User: The target is a bacterial nucleotidyltransferase domain-containing protein: MNIDELKKRLQPVFKKHNIEKVILFGSFARGEASRRSDIDLILVQNTKLRFLDRYDDVLPSFSRALPEWDVDLLIYTPAELKKISNRHFIRQALKEGKVLYESQ

The starting binder is a nanobody: QVQLVESGGGLVQAGGSLRLSCAASESLSNIYRVGWFRQAPGPEREFVATIRISDGDTYYRNSVKGRFTISRDNAKNTVYLQMNNMKPEDTAVYYCAAELSSDESPSSLEAYWGQGTQVTVSS

In silico complex, binder last:
Amino acid sequence: MNIDELKKRLQPVFKKHNIEKVILFGSFARGEASRRSDIDLILVQNTKLRFLDRYDDVLPSFSRALPEWDVDLLIYTPAELKKISNRHFIRQALKEGKVLYESQ
Amino acid sequence: QVQLVESGGGLVQAGGSLRLSCAASESLSNIYRVGWFRQAPGPEREFVATIRISDGDTYYRNSVKGRFTISRDNAKNTVYLQMNNMKPEDTAVYYCAAELSSDESPSSLEAYWGQGTQVTVSS
Repeated sequence: MNIDELKKRLQPVFKKHNIEKVILFGSFARGEASRRSDIDLILVQNTKLRFLDRYDDVLPSFSRALPEWDVDLLIYTPAELKKISNRHFIRQALKEGKVLYESQ
Repeated sequence: QVQLVESGGGLVQAGGSLRLSCAASESLSNIYRVGWFRQAPGPEREFVATIRISDGDTYYRNSVKGRFTISRDNAKNTVYLQMNNMKPEDTAVYYCAAELSSDESPSSLEAYWGQGTQVTVSS
């Protein structure tokens, strides 16, 4: 799985679920992924859904788009991401990550 | 406010089983949804499974489907995670998180979290 194929397979998911930004991080972003690696994603979702409902919302679509992969999803609203932008992990993920998708 | 206490963690051999409990300080009838997350060595908690308390509806991450089962016992104010056919990659600290029915907040940063229970799967 390369990044261009990943982007292509996930485009319908991003549009269906009002996702405005997707950041790939971890081993895939560093070019160090193996066939057993998880796909690590930060999803910025424009939603009023409660925190746990977001997983219920998006996971079926991810499972359909990537049936052979396990995905690690960190799902934030834009406001939530702004509140935590100073945390070390978030800064590191934003620094070493690759933007797979960004709506206007 | 609700307090959550996880229990049932420990050491298990690959292929074995454990059952985790998430005991709530108040009635499950006041809880909208419970989720299980886990943190392996690394910076972030990963979603594992969730259950909606009112109807028992469940969702799982792909790697645990068919092996893990989330369930609830209203009489004991407890949510369980039954983990079967465990693998070394399931090794993590497991946390439960809850959202109250009365809570309108959408924030992931303000869910109620337990303290965590260690699960170690040896090969």

Where do they meet?

Reply: The site centres on the target's Arg50 and a helical stretch including Phe51, Leu52 and Tyr55. The nanobody's CDR3 loop runs along Arg50 and Phe51, while its framework covers hydrophobic side chains and reaches the target's Asp38 and Asp70. Numbering is sequential along each chain, with no antibody scheme. All structures and binding effects here come from computation, not laboratory measurement.

User: In CDR3, Ser108 rests against the target's Phe51 and hydrogen-bonds to its Glu80. How does Ser108→Glu compare with the starting design?

Reply: Predicted affinity matches closely. Glutamate keeps the Phe51 contact and trades the Glu80 bonds for a salt bridge to the target's Arg87, probably an even exchange. The starting nanobody remains the working design.

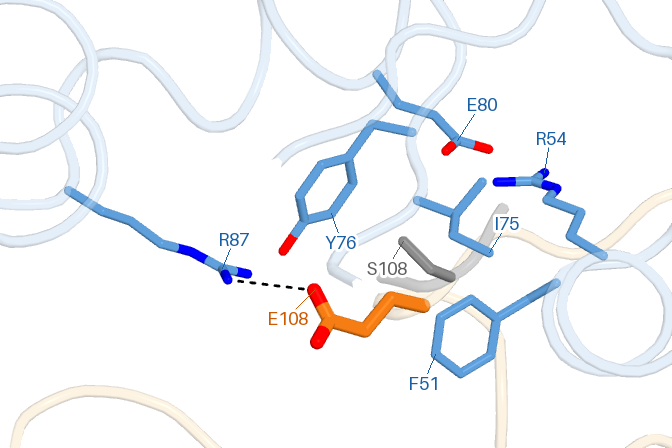
Ser108→Glu near the target's Phe51, Glu80 and Arg87, with the old side chain gray, the new one orange and target residues blue. Each close-up shows one of several predicted models, with close polar atoms joined by dashes; a bond that most other predictions lack is treated as absent in the text.

User: Ser105, also in CDR3, grazes the target's Arg50. Is Ser105→Asn favourable?

Reply: It is predicted to be neutral, and is not kept. Asparagine only brushes the target's Lys48, so it seems to add little.

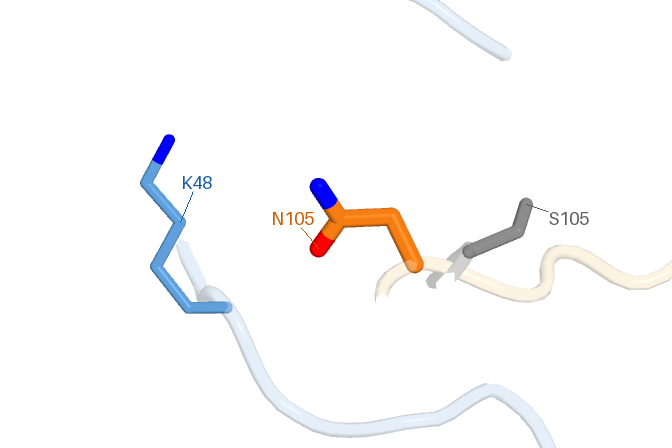
Ser105→Asn beside the target's Lys48.

User: Neighbouring the loop's contact residues, Glu110 has no steady partner on the target. Is Ser105→Asn + Glu110→Asp a stronger or weaker binder?

Reply: Neither; modelled binding is equivalent. The new residues make no lasting target contact, which probably explains the indifference. The working design stands.

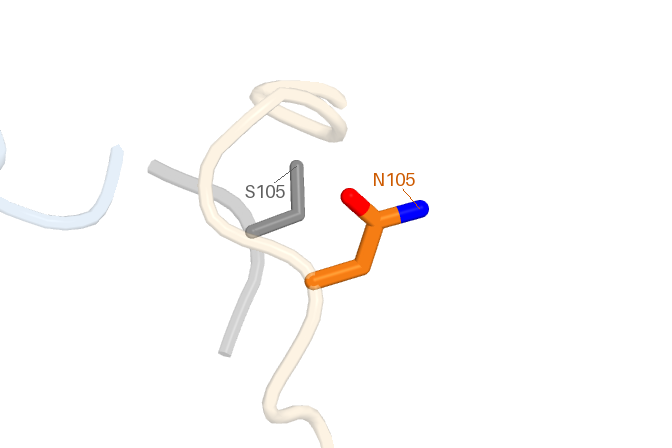
Ser105→Asn, with the old binder laid onto the new pose and no target residue close enough to draw.

User: CDR3's Ser107 lies against the target's Glu80. How does binding shift with Ser107→Gly?

Reply: Predicted binding holds level, so serine stays. Glycine skims the target's Phe51, Arg54 and Glu80, and the binder's Ser108 loses its bonds to Glu80, suggesting that these are dispensable.

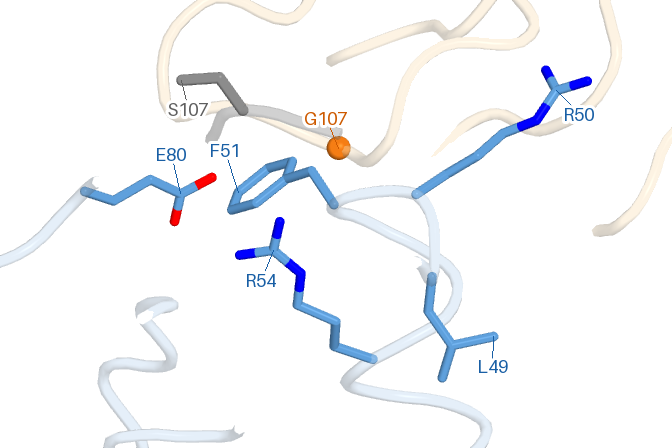
Ser107→Gly near the target's Phe51, Arg54 and Glu80.

User: Return to Ser108, with its contacts to the target's Phe51 and Glu80. Rate Ser108→Trp.

Reply: Most likely harmful, according to the prediction. Tryptophan touches the target's Phe51 and Tyr76 but gives up the Glu80 bonds without a polar replacement. Its bulk may also fit poorly, and it is dropped.

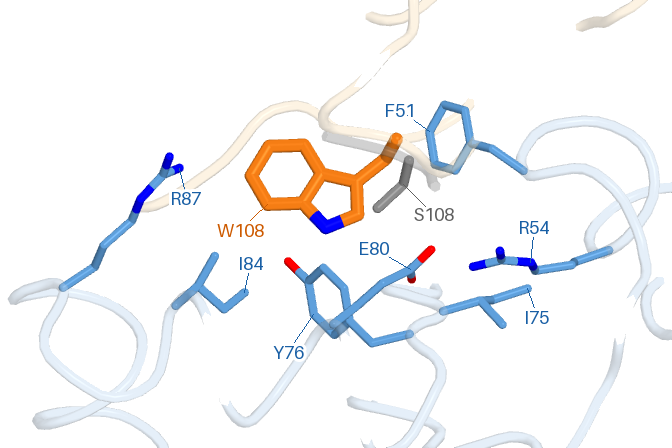
Ser108→Trp among the target's Phe51, Tyr76, Glu80 and Arg87.

User: Gly35 in CDR1 just reaches the target's Leu52. True or false: the Gly35→Met variant binds less tightly.

Reply: True, and by a wide predicted margin. No reliable pose emerges, so there are no new contacts to read. Glycine stays, and may be leaving room that Leu52 needs.

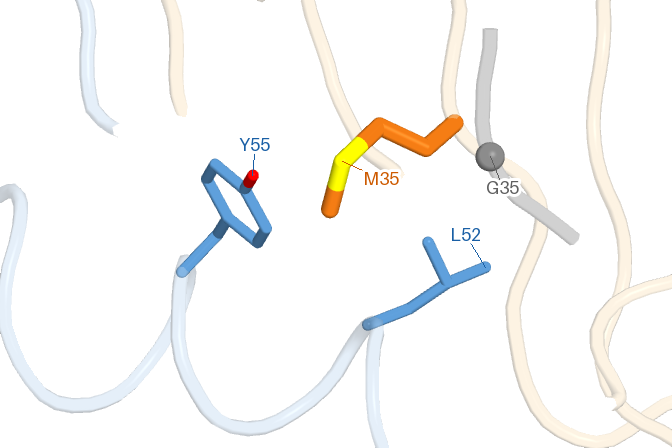
Gly35→Met near the target's Leu52 and Tyr55.

User: In CDR3, Ser101's backbone bonds to the target's Arg50, and Leu109 leans on its Lys83 and Ile84. How does Ser101→Arg + Leu109→Glu compare?

Reply: It outperforms the working design in predicted affinity and replaces it. Arg101 keeps the backbone bond, and Glu109 forms a salt bridge with the target's Arg87. The binder's Ser105 gains a bond to the target's Lys48 backbone, while Ser108 loses its Glu80 bonds. The new charge pair is a plausible cause, but neither substitution can be credited alone.

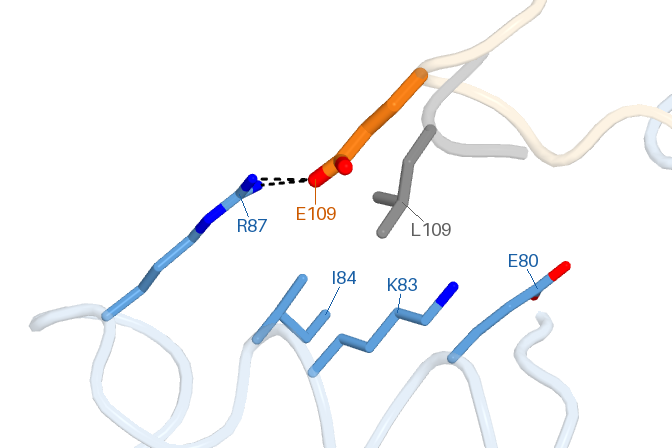
Leu109→Glu near the target's Lys83, Ile84 and Arg87.

User: Asp103 in CDR3 also bonds to the target's Arg50 through its backbone. Is Asp103→Ser favourable?

Reply: No, it is predicted to be unfavourable and is not kept. The backbone bond survives, but the binder's Ser105 loses its bond to the target's Lys48. Aspartate may help shape the loop.

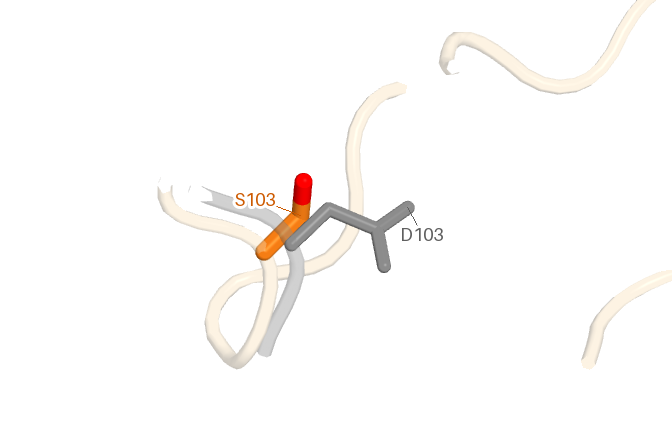
Asp103→Ser, with no target residue close enough to draw.

User: CDR3's Pro106 sits against the target's Arg50 and shares a backbone-to-backbone hydrogen bond with its Phe51. Is Pro106→Glu stronger or weaker?

Reply: Far weaker, as modelled. Both contacts vanish, leaving a backbone bond to the target's Arg54. Proline stays; its rigid ring probably holds the loop in register.

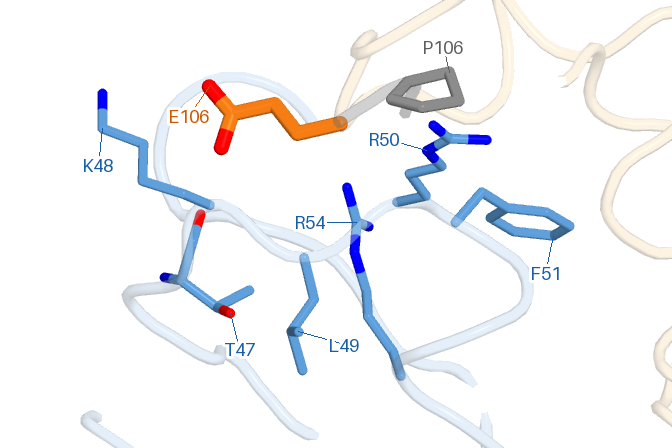
Pro106→Glu near the target's Arg50, Phe51 and Arg54, with the old binder laid onto the new pose.

User: Val34 and Gly35 in CDR1 each graze the target's Leu52. How does binding shift with Val34→Tyr + Gly35→Ser?

Reply: Predicted binding falls sharply, with no dependable pose, and both are discarded. Each adds bulk, so crowding is plausible, though either could be responsible.

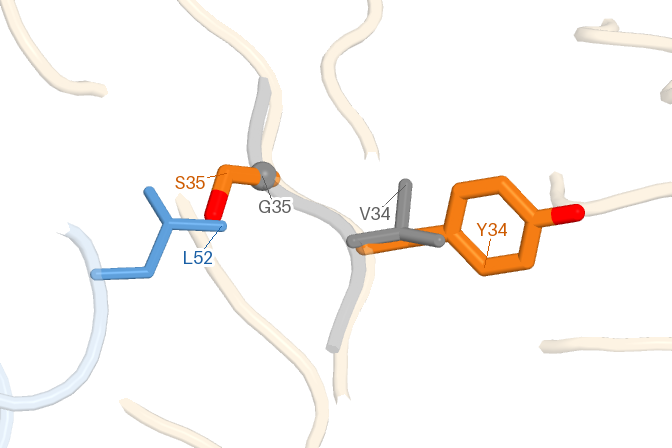
Val34→Tyr + Gly35→Ser near the target's Leu52, with the variant laid onto the earlier design's pose.

User: Rate Val34→Thr, at that same light contact with the target's Leu52.

Reply: Most likely neutral, by the prediction. Threonine has much the same shape as valine and keeps the faint contact, which probably explains the tolerance. Valine stays.

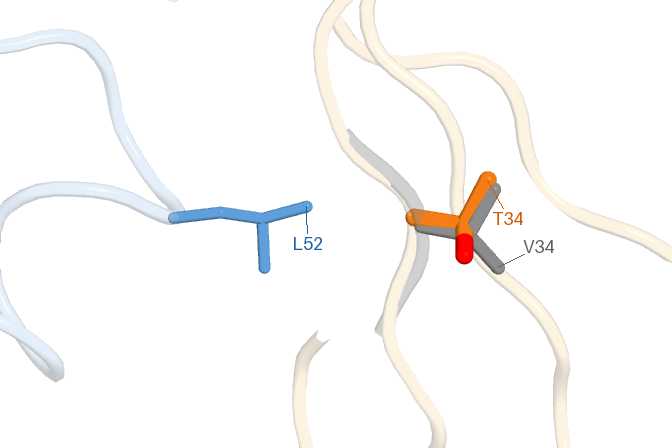
Val34→Thr beside the target's Leu52.

User: In the working design, Ser108 now contacts only the target's Phe51. True or false: Ser108→Glu binds less tightly here.

Reply: False; it is predicted to bind more tightly and joins the working design. Glu108 keeps the Phe51 contact and, like Glu109, pairs with the target's Arg87. This substitution was neutral earlier, but serine now has no Glu80 bonds to give up, so the salt bridge may be a net gain.

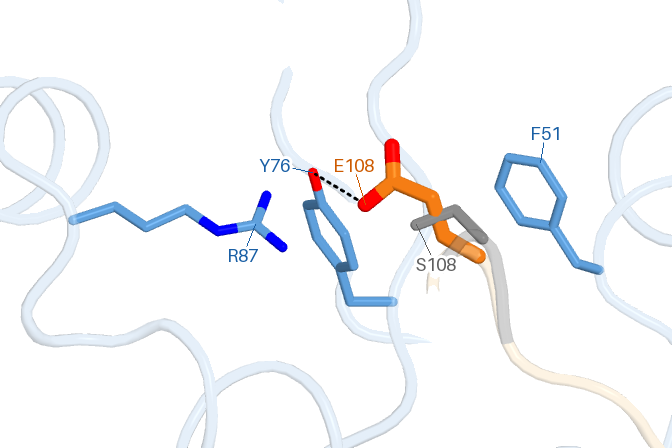
Ser108→Glu near the target's Phe51, Tyr76 and Arg87.

User: Arg33 in CDR1 touches the target's Leu52 and forms salt bridges with its Asp53 and Asp56. How does Arg33→Ala compare?

Reply: It beats the working design in predicted affinity and is carried forward. Alanine keeps the Leu52 contact and loses both bridges, while the binder's Glu99 gains one with the target's Arg50. Perhaps arginine was crowding the site or competing for Glu99; the contacts don't settle it.

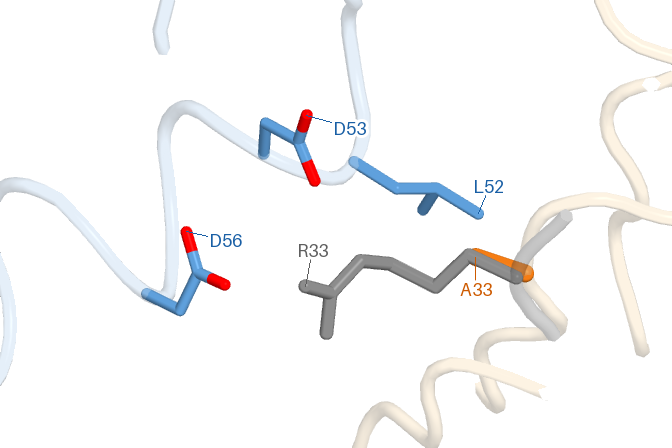
Arg33→Ala near the target's Leu52, Asp53 and Asp56.

User: Ser105 bonds to the target's Lys48 backbone, and Glu109 pairs with its Arg87. Is Ser105→Lys + Glu109→Tyr favourable?

Reply: No, predicted binding weakens, and neither is kept. Lys105 lies against the like-charged Lys48, and Tyr109 against the target's Glu80, Lys83 and Ile84. This packing apparently fails to replace the two polar links, though the substitutions' shares are unknown.

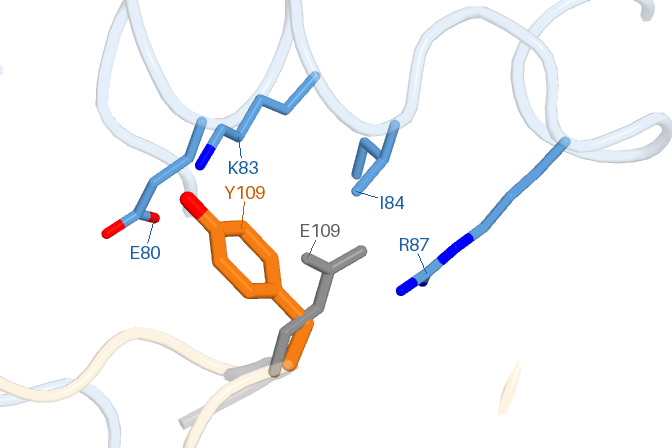
Glu109→Tyr among the target's Glu80, Lys83, Ile84 and Arg87.

User: Gly35 grazes the target's Leu52, and Tyr59 in CDR2 covers its Asp56 and Pro60. Is Gly35→Leu + Tyr59→Leu stronger or weaker?

Reply: Much weaker in the model, and it is set aside. The pose shifts: Leu35 meets the target's Phe51, and the binder's Leu59 meets Leu52 and Tyr55. Framework Phe37 loses its hold on all three. Crowding at position 35 would fit the earlier variants, but this pair doesn't isolate it.

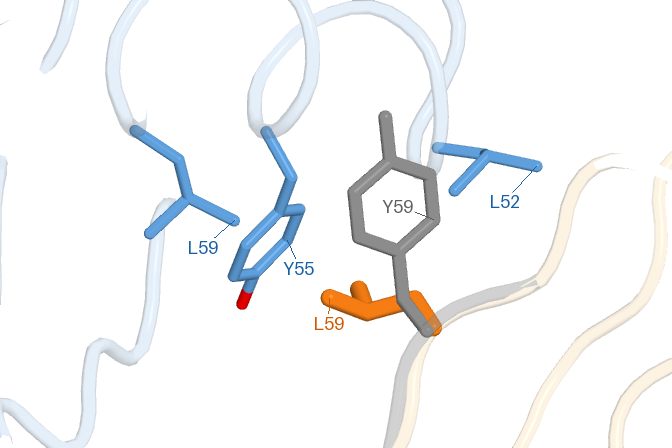
Tyr59→Leu near the target's Leu52, Tyr55 and Leu59, with the old binder laid onto the new pose.

User: How does binding shift with Tyr59→Lys, where tyrosine covers the target's Asp56 and Pro60?

Reply: It shows no real predicted shift, so tyrosine stays. Lysine's long chain keeps both contacts and adds a salt bridge to Asp56, which may just offset losing the ring.

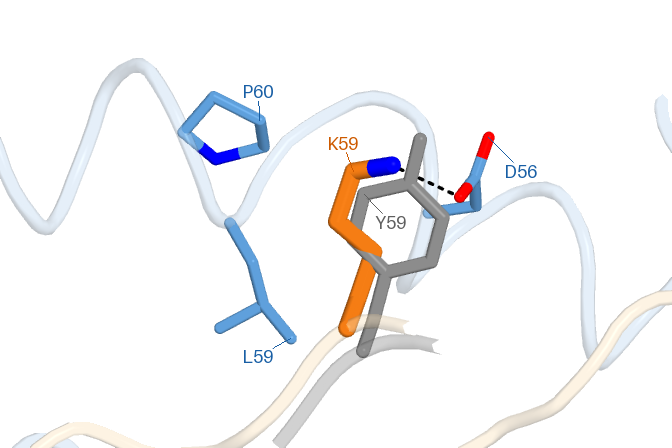
Tyr59→Lys near the target's Asp56 and Pro60.

User: Ala33 touches the target's Leu52, and Tyr59 still covers its Asp56 and Pro60. Rate Ala33→Leu + Tyr59→Asp.

Reply: Most likely very harmful; the prediction finds no trustworthy pose, and neither is adopted. Aspartate could repel the target's Asp56, leucine could crowd its Leu52, or both.

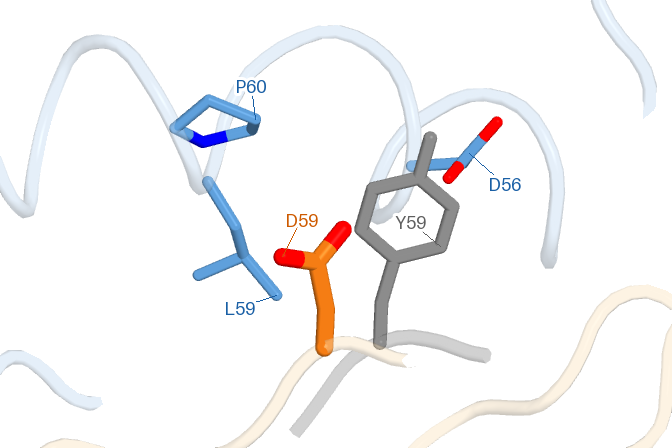
Tyr59→Asp near the target's Asp56 and Pro60.

User: Arg101 bonds to the target's Arg50 through its backbone. True or false: Arg101→Pro binds less tightly.

Reply: True, with a large predicted loss, so arginine stays. The backbone bond persists, but the binder's Glu99 loses its salt bridge to Arg50. Proline may distort this part of CDR3, though the contacts explain little of so steep a fall.

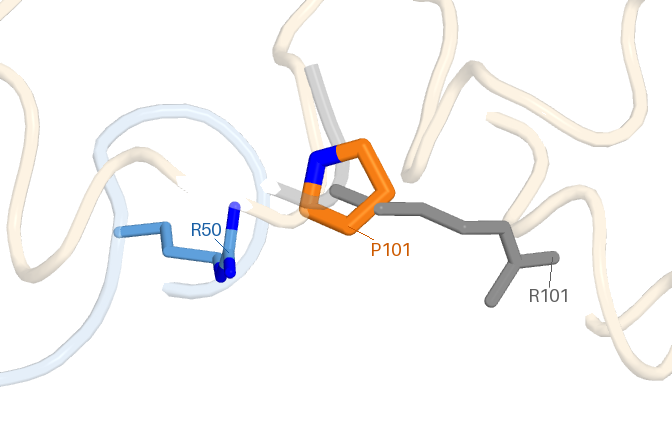
Arg101→Pro beside the target's Arg50.

User: Which design is best overall?

Reply: The one carrying Arg33→Ala + Ser101→Arg + Ser108→Glu + Leu109→Glu. It has a confidently modelled interface and is predicted to bind far better than the starting nanobody.

Its sequence is: QVQLVESGGGLVQAGGSLRLSCAASESLSNIYAVGWFRQAPGPEREFVATIRISDGDTYYRNSVKGRFTISRDNAKNTVYLQMNNMKPEDTAVYYCAAELRSDESPSEEEAYWGQGTQVTVSS

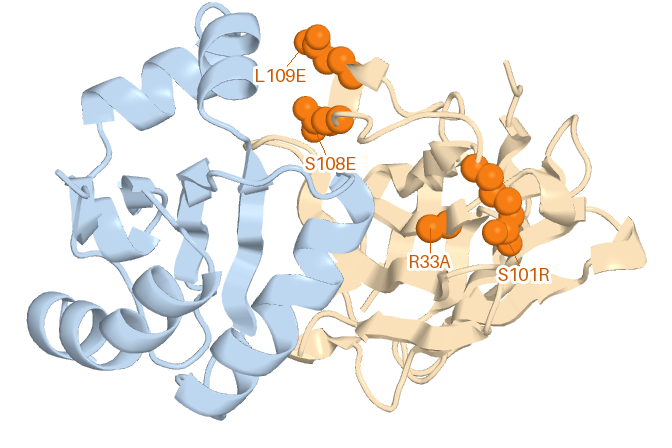
The whole final complex, with the target pale blue, the binder pale orange and side chains that differ from the start as orange spheres.

User: What does this target want from a binder?

Reply: The predictions favour aromatic cover for the target's Phe51, Leu52, Tyr55 and Leu59, supplied by the binder's Phe37, Phe47 and Trp113. Framework Arg61 pairs with the target's Asp38 and Asp70. These positions were not varied, so their importance is inferred from contacts.

In CDR3, the predictions favour a loop that presents its backbone to the target's Arg50 and Phe51, keeping Asp103 and Pro106, with Glu99 paired to Arg50. Glutamates at 108 and 109 suit the target's Arg87. Near its Leu52, the binder does best with a small alanine at 33, valine or threonine at 34 and glycine at 35. Tyrosine or lysine at 59 suits the target's Asp56 and Pro60.

The predictions disfavour proline at 101, tryptophan at 108 and replacing Pro106 with glutamate. Every variant that enlarges position 35 fares badly, and an acid at 59 is suspect, though seen only in a pair.